The target was a MEKHLA domain-containing protein from Cyanophyceae.

Target sequence: MTTQPWLTPAAIAQVQLILDSYHHWFGADLIDRSESPQKQAAILFDAPLVVFSHGTEADPIYNYGSRLGLELWERSWEELLQMPSRQSAEPLAQVQAERNQLLASSRSYGFKTGFSGVRITKSGKRVRIEDVKLWDLLDPAGNYRGQAAVYSKWTNLD

Starting minibinder, 68 residues: MSLIEIVQRLLRALNYYLRYLYVRKARRRAAGSSEESAAEDAADEALADAIREMMEFLMRRLAELEAQ

Structure prediction before any mutation:
Amino acid sequence: MTTQPWLTPAAIAQVQLILDSYHHWFGADLIDRSESPQKQAAILFDAPLVVFSHGTEADPIYNYGSRLGLELWERSWEELLQMPSRQSAEPLAQVQAERNQLLASSRSYGFKTGFSGVRITKSGKRVRIEDVKLWDLLDPAGNYRGQAAVYSKWTNLD
Amino acid sequence: MSLIEIVQRLLRALNYYLRYLYVRKARRRAAGSSEESAAEDAADEALADAIREMMEFLMRRLAELEAQ
């Protein structure tokens, strides 16, 4: 029985995808890459960073979240992996449209930096996330595999 | 063609070139390391850095243009 789902083979592979793609778009590494892929997955999960990624579904579903991200959003790993990514923002048409525009902009150009936005936790708390980086995930053949975001700054609005 | 459209086209072209460099690096790694592949990696990374710098500038300009 696995008590650390962020260290499963699937999660380790997703972390490699996140980190390889991050280097591709930004020319720097999010974490040190010298350790094994398994150790890198442990390091990223416990880093003082909120990291999320989602897949390629028409209504994308989350497939990774760091410890800090899970705590901020008040969700378990299992809950996150069943969650459409659009549910991280308020269900207001304006807010959803703004979020969709950011994701589409990143899809058009590969990445986006320096943006902020409002997200909503499981209990309904509003959080303004700040200085966010968003990037496309690419496999070694260059195929799109989803998007990831990272930030370390936020302000509770409630 | 508007200035916004020109910038958007440039960003898409740079995105394609950056992706080309990514795939190129993956192919070299699959073929194994050598002094020649290390030199190619360094040259491609320098080009990628220049492309990233241009894309960051253009994205900032695009955001400014769209806010007008």

All structures and binding outcomes described here were computed, not measured.

## Variant 1: Y22F

Y22F: no real change in predicted binding. In binder helix 1, Tyr22 lay against target His24 and Leu138 and hydrogen-bonded to the Leu138 backbone. Phenylalanine, lacking the hydroxyl, lost that bond but kept both neighbours and also touched target Asp139 and Pro140. The ring's packing therefore seemed sufficient. The starting design remained the running best.

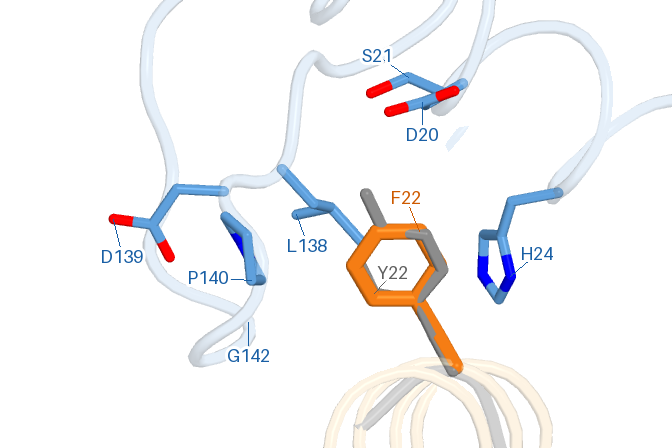
Y22F near target His24, Leu138, Asp139 and Pro140, with the old side chain gray, the new one orange and target residues blue. Dashes in these pictures mark polar contacts in a single prediction; the discussion ignores those that don't recur across predictions.

## Variant 2: R12A

Introducing R12A was predicted to leave binding intact. Arg12, in binder helix 1, rested on target Tyr109, whereas the much shorter alanine made no lasting contact. The arginine apparently added little, perhaps because several other binder residues also surrounded Tyr109. The change was not kept.

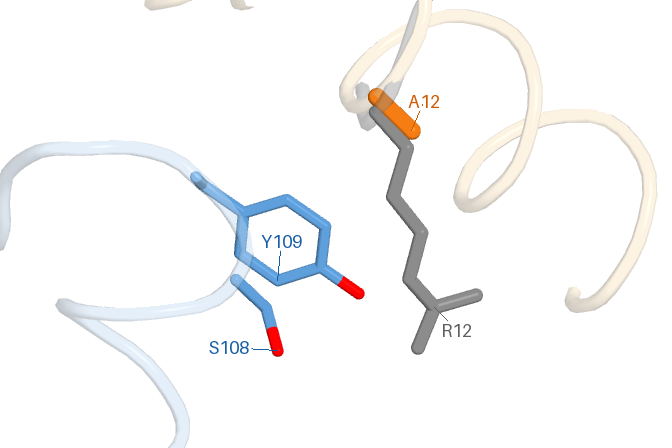
R12A beside target Ser108 and Tyr109.

## Variant 3: Y22H+M59I

In terms of modelled binding, Y22H+M59I made the binder inferior to the running best. Binder His22 still touched target His24 and Leu138, added Pro140, and hydrogen-bonded to the backbone of Asp139 instead of Leu138. In helix 2, Met59 had spanned target Tyr109 and Phe111, but the shorter, branched isoleucine reached only Phe111. Binder Asn15 also came off Tyr109. Thinner coverage of that ring may have hurt, though neither change was isolated.

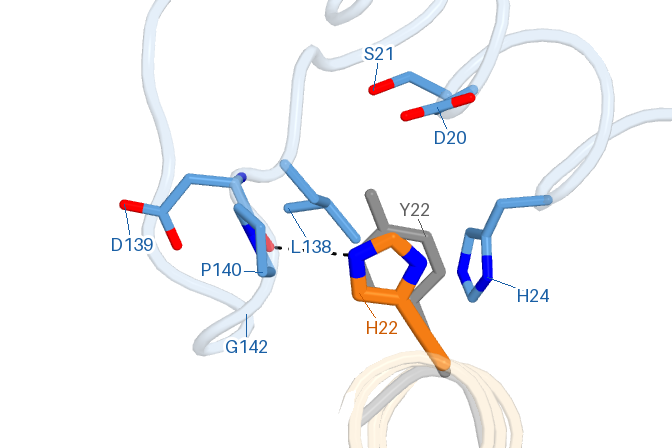
Y22H among target His24, Leu138, Asp139 and Pro140.

## Variant 4: R12A+E45R

With R12A+E45R, computed binding came out weaker than for the running best. Binder Ala12 only grazed target Ser108 and Tyr109. In helix 2, Glu45 had hydrogen-bonded to target His23, while the oppositely charged arginine found no stable partner. Binder Arg52 also lost its bond to the His23 backbone, although Tyr22 gained contact with target Asp139. Since R12A alone had been neutral, E45R was the likelier cause.

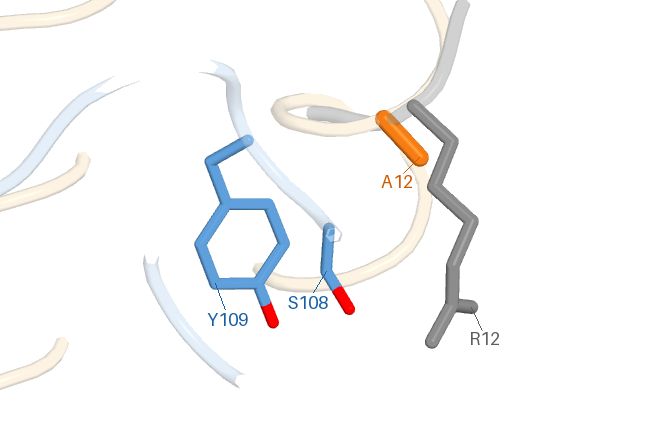
R12A next to target Ser108 and Tyr109.

## Variant 5: Q8H+L62F

Once Q8H+L62F was introduced, binding was expected to decrease relative to the running best. Gln8 in binder helix 1 had only brushed target Tyr109, and histidine now packed against it and formed a hydrogen bond. In helix 2, Phe62 touched Tyr109 as leucine had, but binder Arg12 lost its contact there. Two new rings may have crowded the tyrosine; the contacts alone did not explain the decline.

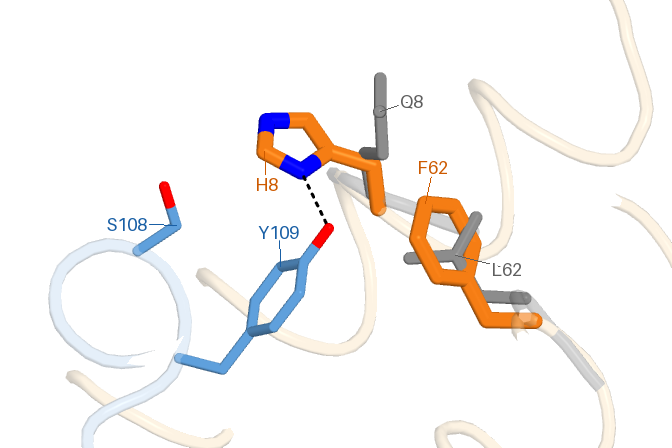
Q8H and L62F around target Ser108 and Tyr109.

## Variant 6: Y22H+K25V

Set against the running best, Y22H+K25V was inferior in predicted binding. Binder His22 stayed on target His24 and again bonded to the Asp139 backbone, but lost both of tyrosine's interactions with Leu138. Further along helix 1, Lys25 had been just within reach of target His23, and valine made no persistent contact. Both His22 variants had fared worse, suggesting a preference for a larger, less polar ring, although each carried a second change.

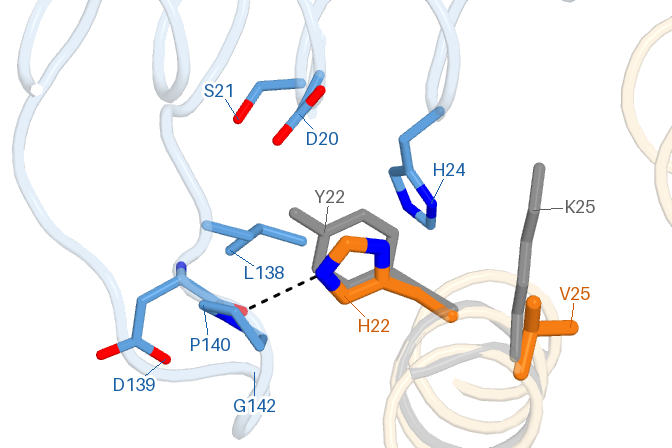
Y22H and K25V with target His24, Leu138 and Asp139.

## Variant 7: R52L+M59A

R52L+M59A: a far worse binder by prediction. In binder helix 2, Arg52 had hydrogen-bonded to the backbones of target His23 and His24 and lain along Trp25, Phe26 and Gly27, while Met59 had covered target Tyr109 and Phe111. The variant could not be placed reliably on the target, so its contacts were unknown. A leucine side chain cannot form hydrogen bonds and alanine offers little packing surface, so either change could have contributed.

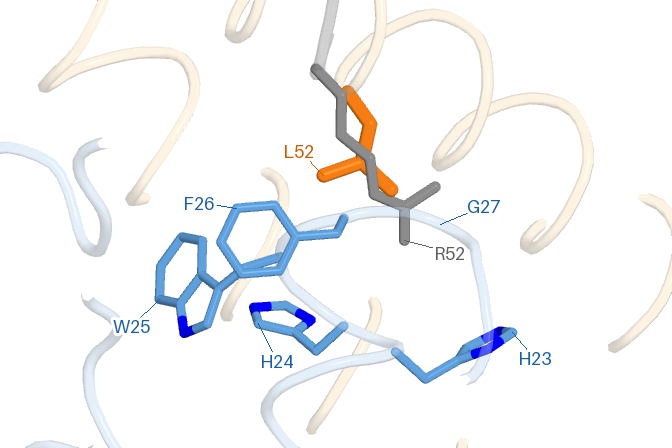
R52L with target His23, His24, Trp25, Phe26 and Gly27.

## Variant 8: L18H

Introducing L18H was predicted to lower binding. Leu18, in binder helix 1, sat against target His24 and Trp25. Histidine kept both contacts and added hydrogen bonding to His24, while binder Arg52 lost its bond to the target His23 backbone. The new bonding may not have repaid the cost of taking a polar ring out of water and disturbing Arg52.

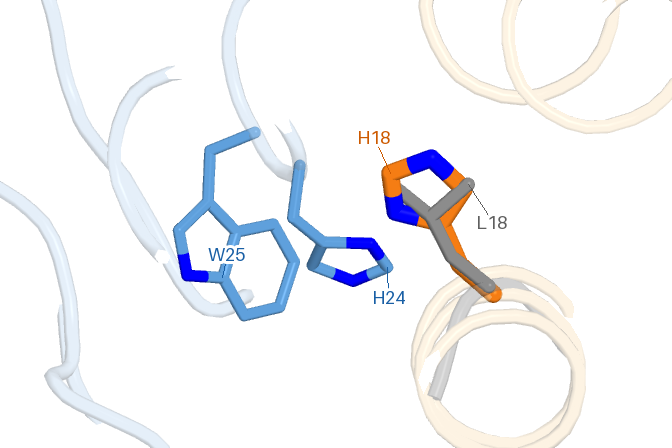
L18H against target His24 and Trp25.

## Variant 9: L18Y

For modelled binding, L18Y left the binder far inferior to the running best. Like leucine, tyrosine touched target His24 and Trp25, and it added a bond to the His24 backbone. However, binder Arg12 and Asn15 no longer packed against target Tyr109, and Arg52 lost its bond to target His23. The bulky ring plausibly shifted the whole binder, suggesting that a compact aliphatic side chain fitted better.

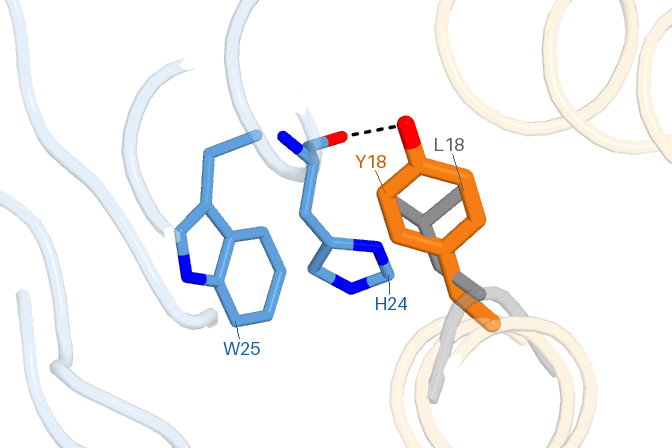
L18Y against target His24 and Trp25.

## Variant 10: A26R+M59F

With A26R+M59F, predicted binding came out weaker than for the running best. In binder helix 1, Arg26 kept alanine's contact with target Pro140 and added a salt bridge to Asp20. Binder Phe59 spanned target Tyr109 and Phe111 as methionine had, but nearby Leu62 came away from Tyr109. The rigid ring may have fitted less well than flexible methionine, though the two changes could not be separated.

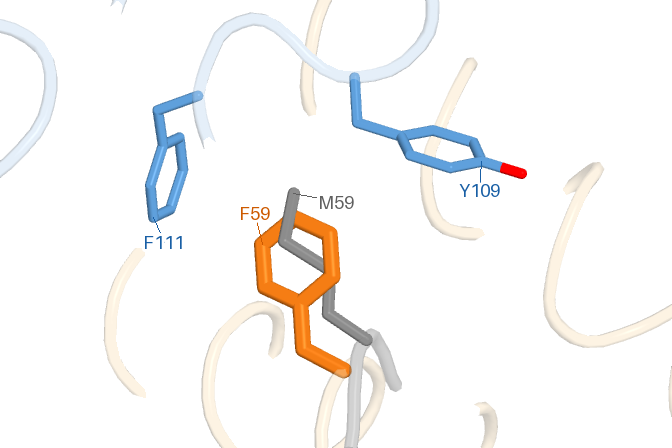
M59F beside target Tyr109 and Phe111.

## Variant 11: M55P

With M55P in place, binding was expected to fall sharply relative to the running best. Proline retained Met55's contact with target Phe111, and the only contact lost was between binder Leu18 and target His24. The likelier problem lay in the backbone: proline lacks the amide hydrogen that a helix needs, and probably distorted binder helix 2.

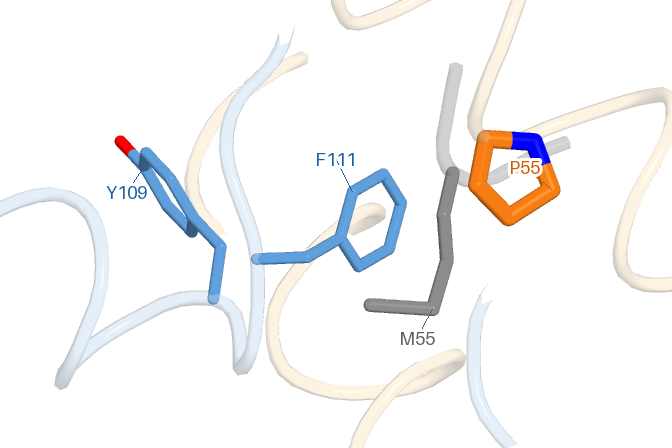
M55P near target Tyr109 and Phe111.

## Variant 12: N15S

Compared with the running best, still the starting design, N15S was superior in computed binding. Asn15 in binder helix 1 had touched target Trp25 and Tyr109 and bonded to the Ser108 backbone. Serine gave up Trp25, stayed against Tyr109 and bonded to the Tyr109 backbone instead. The smaller polar side chain may have allowed a closer fit or a better-aligned bond. N15S was carried forward in the new running best.

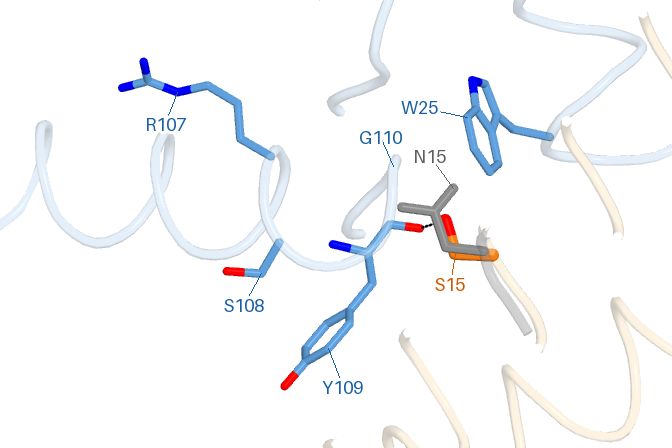
N15S among target Trp25, Ser108 and Tyr109.

## Variant 13: R52Q

R52Q: a much worse predicted binder than the N15S running best. Binder Arg52 had bonded to the backbones of target His23 and His24 and lain against Phe26 and Gly27. Glutamine kept only the His24 bond. This single change suggested that arginine's length and multiple hydrogen-bond donors suited the end of this target helix, where backbone carbonyls tend to be exposed.

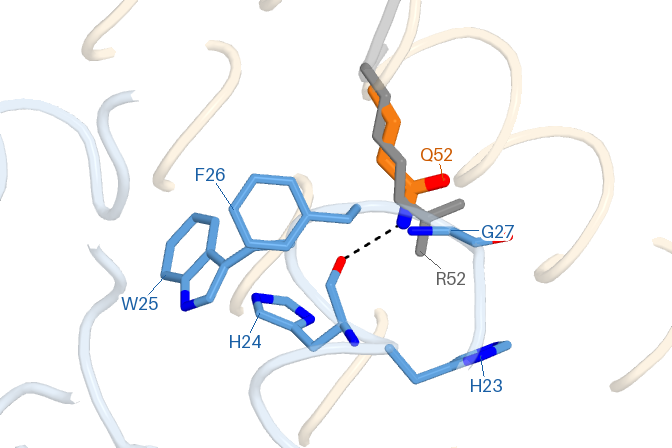
R52Q with target His23, His24, Phe26 and Gly27.

## Variant 14: R12M

Introducing R12M was expected to leave binding about where it stood. Binder Met12 rested on target Tyr109 just as arginine had, so the positive charge seemed unnecessary, in agreement with R12A. The running best kept Arg12.

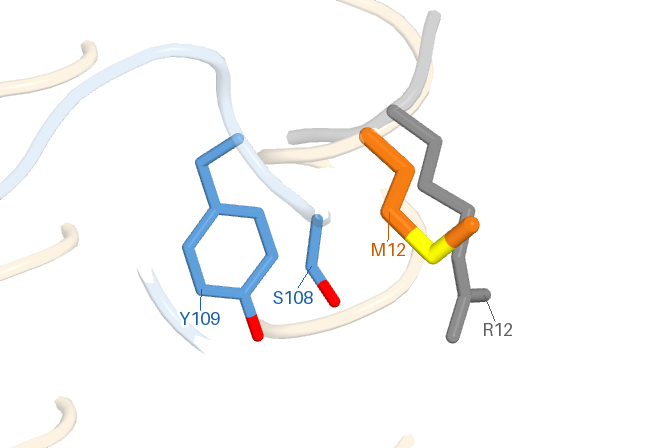
R12M beside target Ser108 and Tyr109.

## Variant 15: A26N+A63E

In predicted binding, A26N+A63E made the binder superior to the running best. Binder Asn26 preserved alanine's packing against target Pro140 and added a hydrogen bond to its backbone. Near the end of helix 2, Ala63 had made no lasting contact, whereas glutamate formed a salt bridge with target Lys112. Binder Arg19 also regained the contact with target Leu138 seen in the starting design. Either new polar interaction, or both, could have helped. Both changes joined N15S in the running best.

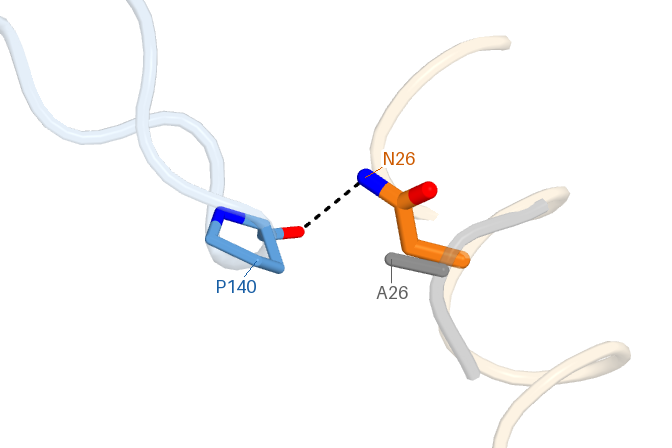
A26N next to target Pro140.

## Variant 16: R12M

With R12M made on the updated running best, computed binding came out about equal. Methionine again took over binder Arg12's contact with target Tyr109, so the position appeared just as tolerant alongside Asn26 and Glu63. The change was not kept.

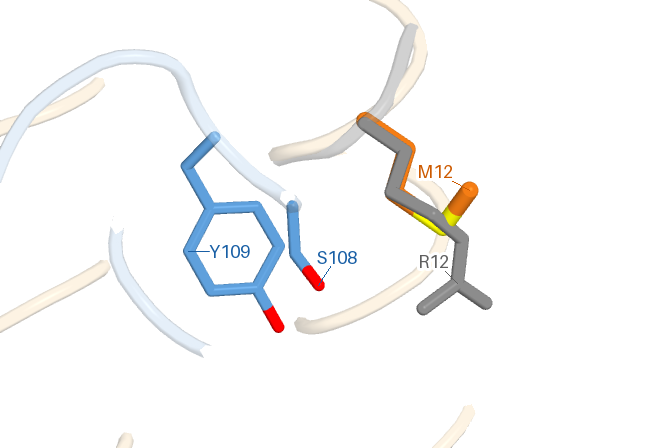
R12M near target Ser108 and Tyr109.

## Variant 17: R19L+Y22V

Once R19L+Y22V was introduced, binding was expected to drop far below that of the running best. Binder Arg19 and Tyr22 had both packed against target Leu138. Leu19 only skimmed target His24, Leu138 and Gly142, while Val22 kept His24 but lost both the packing and the hydrogen bond with Leu138. Binder Val23 also left target Ala141, and binder Leu62 left target Tyr109. Together, the shorter side chains seemed to loosen helix 1 from Leu138 and the loop that follows it.

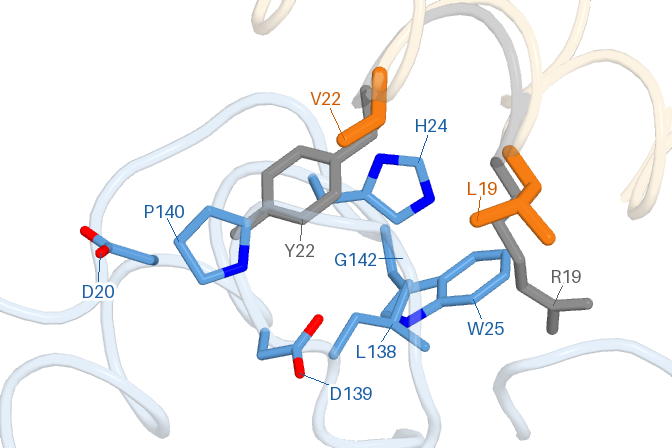
R19L and Y22V with target His24, Leu138 and Gly142.

## Variant 18: L11I

Set against the running best, L11I was indistinguishable in modelled binding. In binder helix 1, isoleucine touched target Tyr109 as Leu11 had, although binder Met55 lost its contact with that ring. Either hydrophobic isomer seemed adequate, and Leu11 was retained.

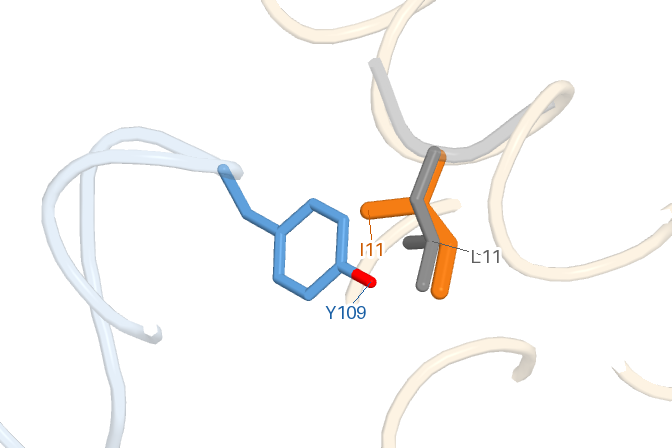
L11I against target Tyr109.

## The final design and what the target favored

The overall best design was N15S+A26N+A63E. It was predicted to bind far better than the starting design, and its interface was modelled with confidence.

Final sequence: MSLIEIVQRLLRALSYYLRYLYVRKNRRRAAGSSEESAAEDAADEALADAIREMMEFLMRRLEELEAQ

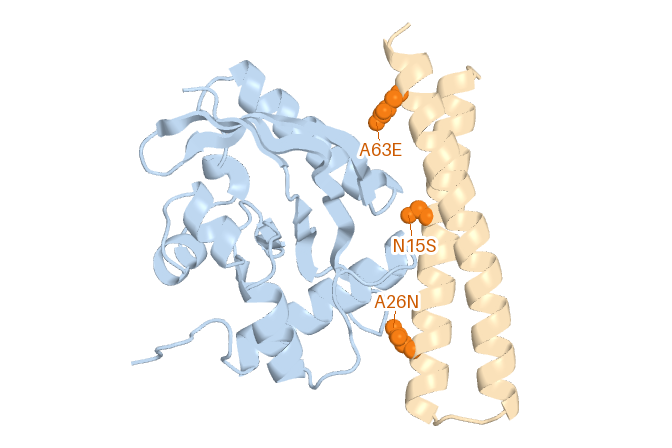
The final complex, with the target pale blue, the binder pale orange and the side chains changed by N15S+A26N+A63E as orange spheres.

The predictions favored a largely hydrophobic cover over target Tyr109 and Phe111, supplied by binder Leu11, Met55, Met59 and Leu62, with a small polar serine at position 15 bonding to the Tyr109 backbone. Along target His24 to Gly27, they favored leucine at binder position 18 and, strongly, arginine at 52. Near target Leu138, either tyrosine or phenylalanine served at binder position 22, alongside the long Arg19. At the edges, binder Asn26 and Glu63 were favored as a pair, engaging target Pro140 and Lys112. Binder position 12 accepted alanine or methionine, and position 11 accepted isoleucine.

The predictions disfavored proline at binder position 55, histidine or tyrosine at 18, glutamine at 52 and, probably, charge reversal at 45. Shortening positions 19 and 22 together also fared badly, and every variant with His22 or a replacement for Met59 lost ground, though those changes were only tried in pairs. An added hydrogen bond or salt bridge did not ensure better predicted binding, particularly when contacts elsewhere were lost.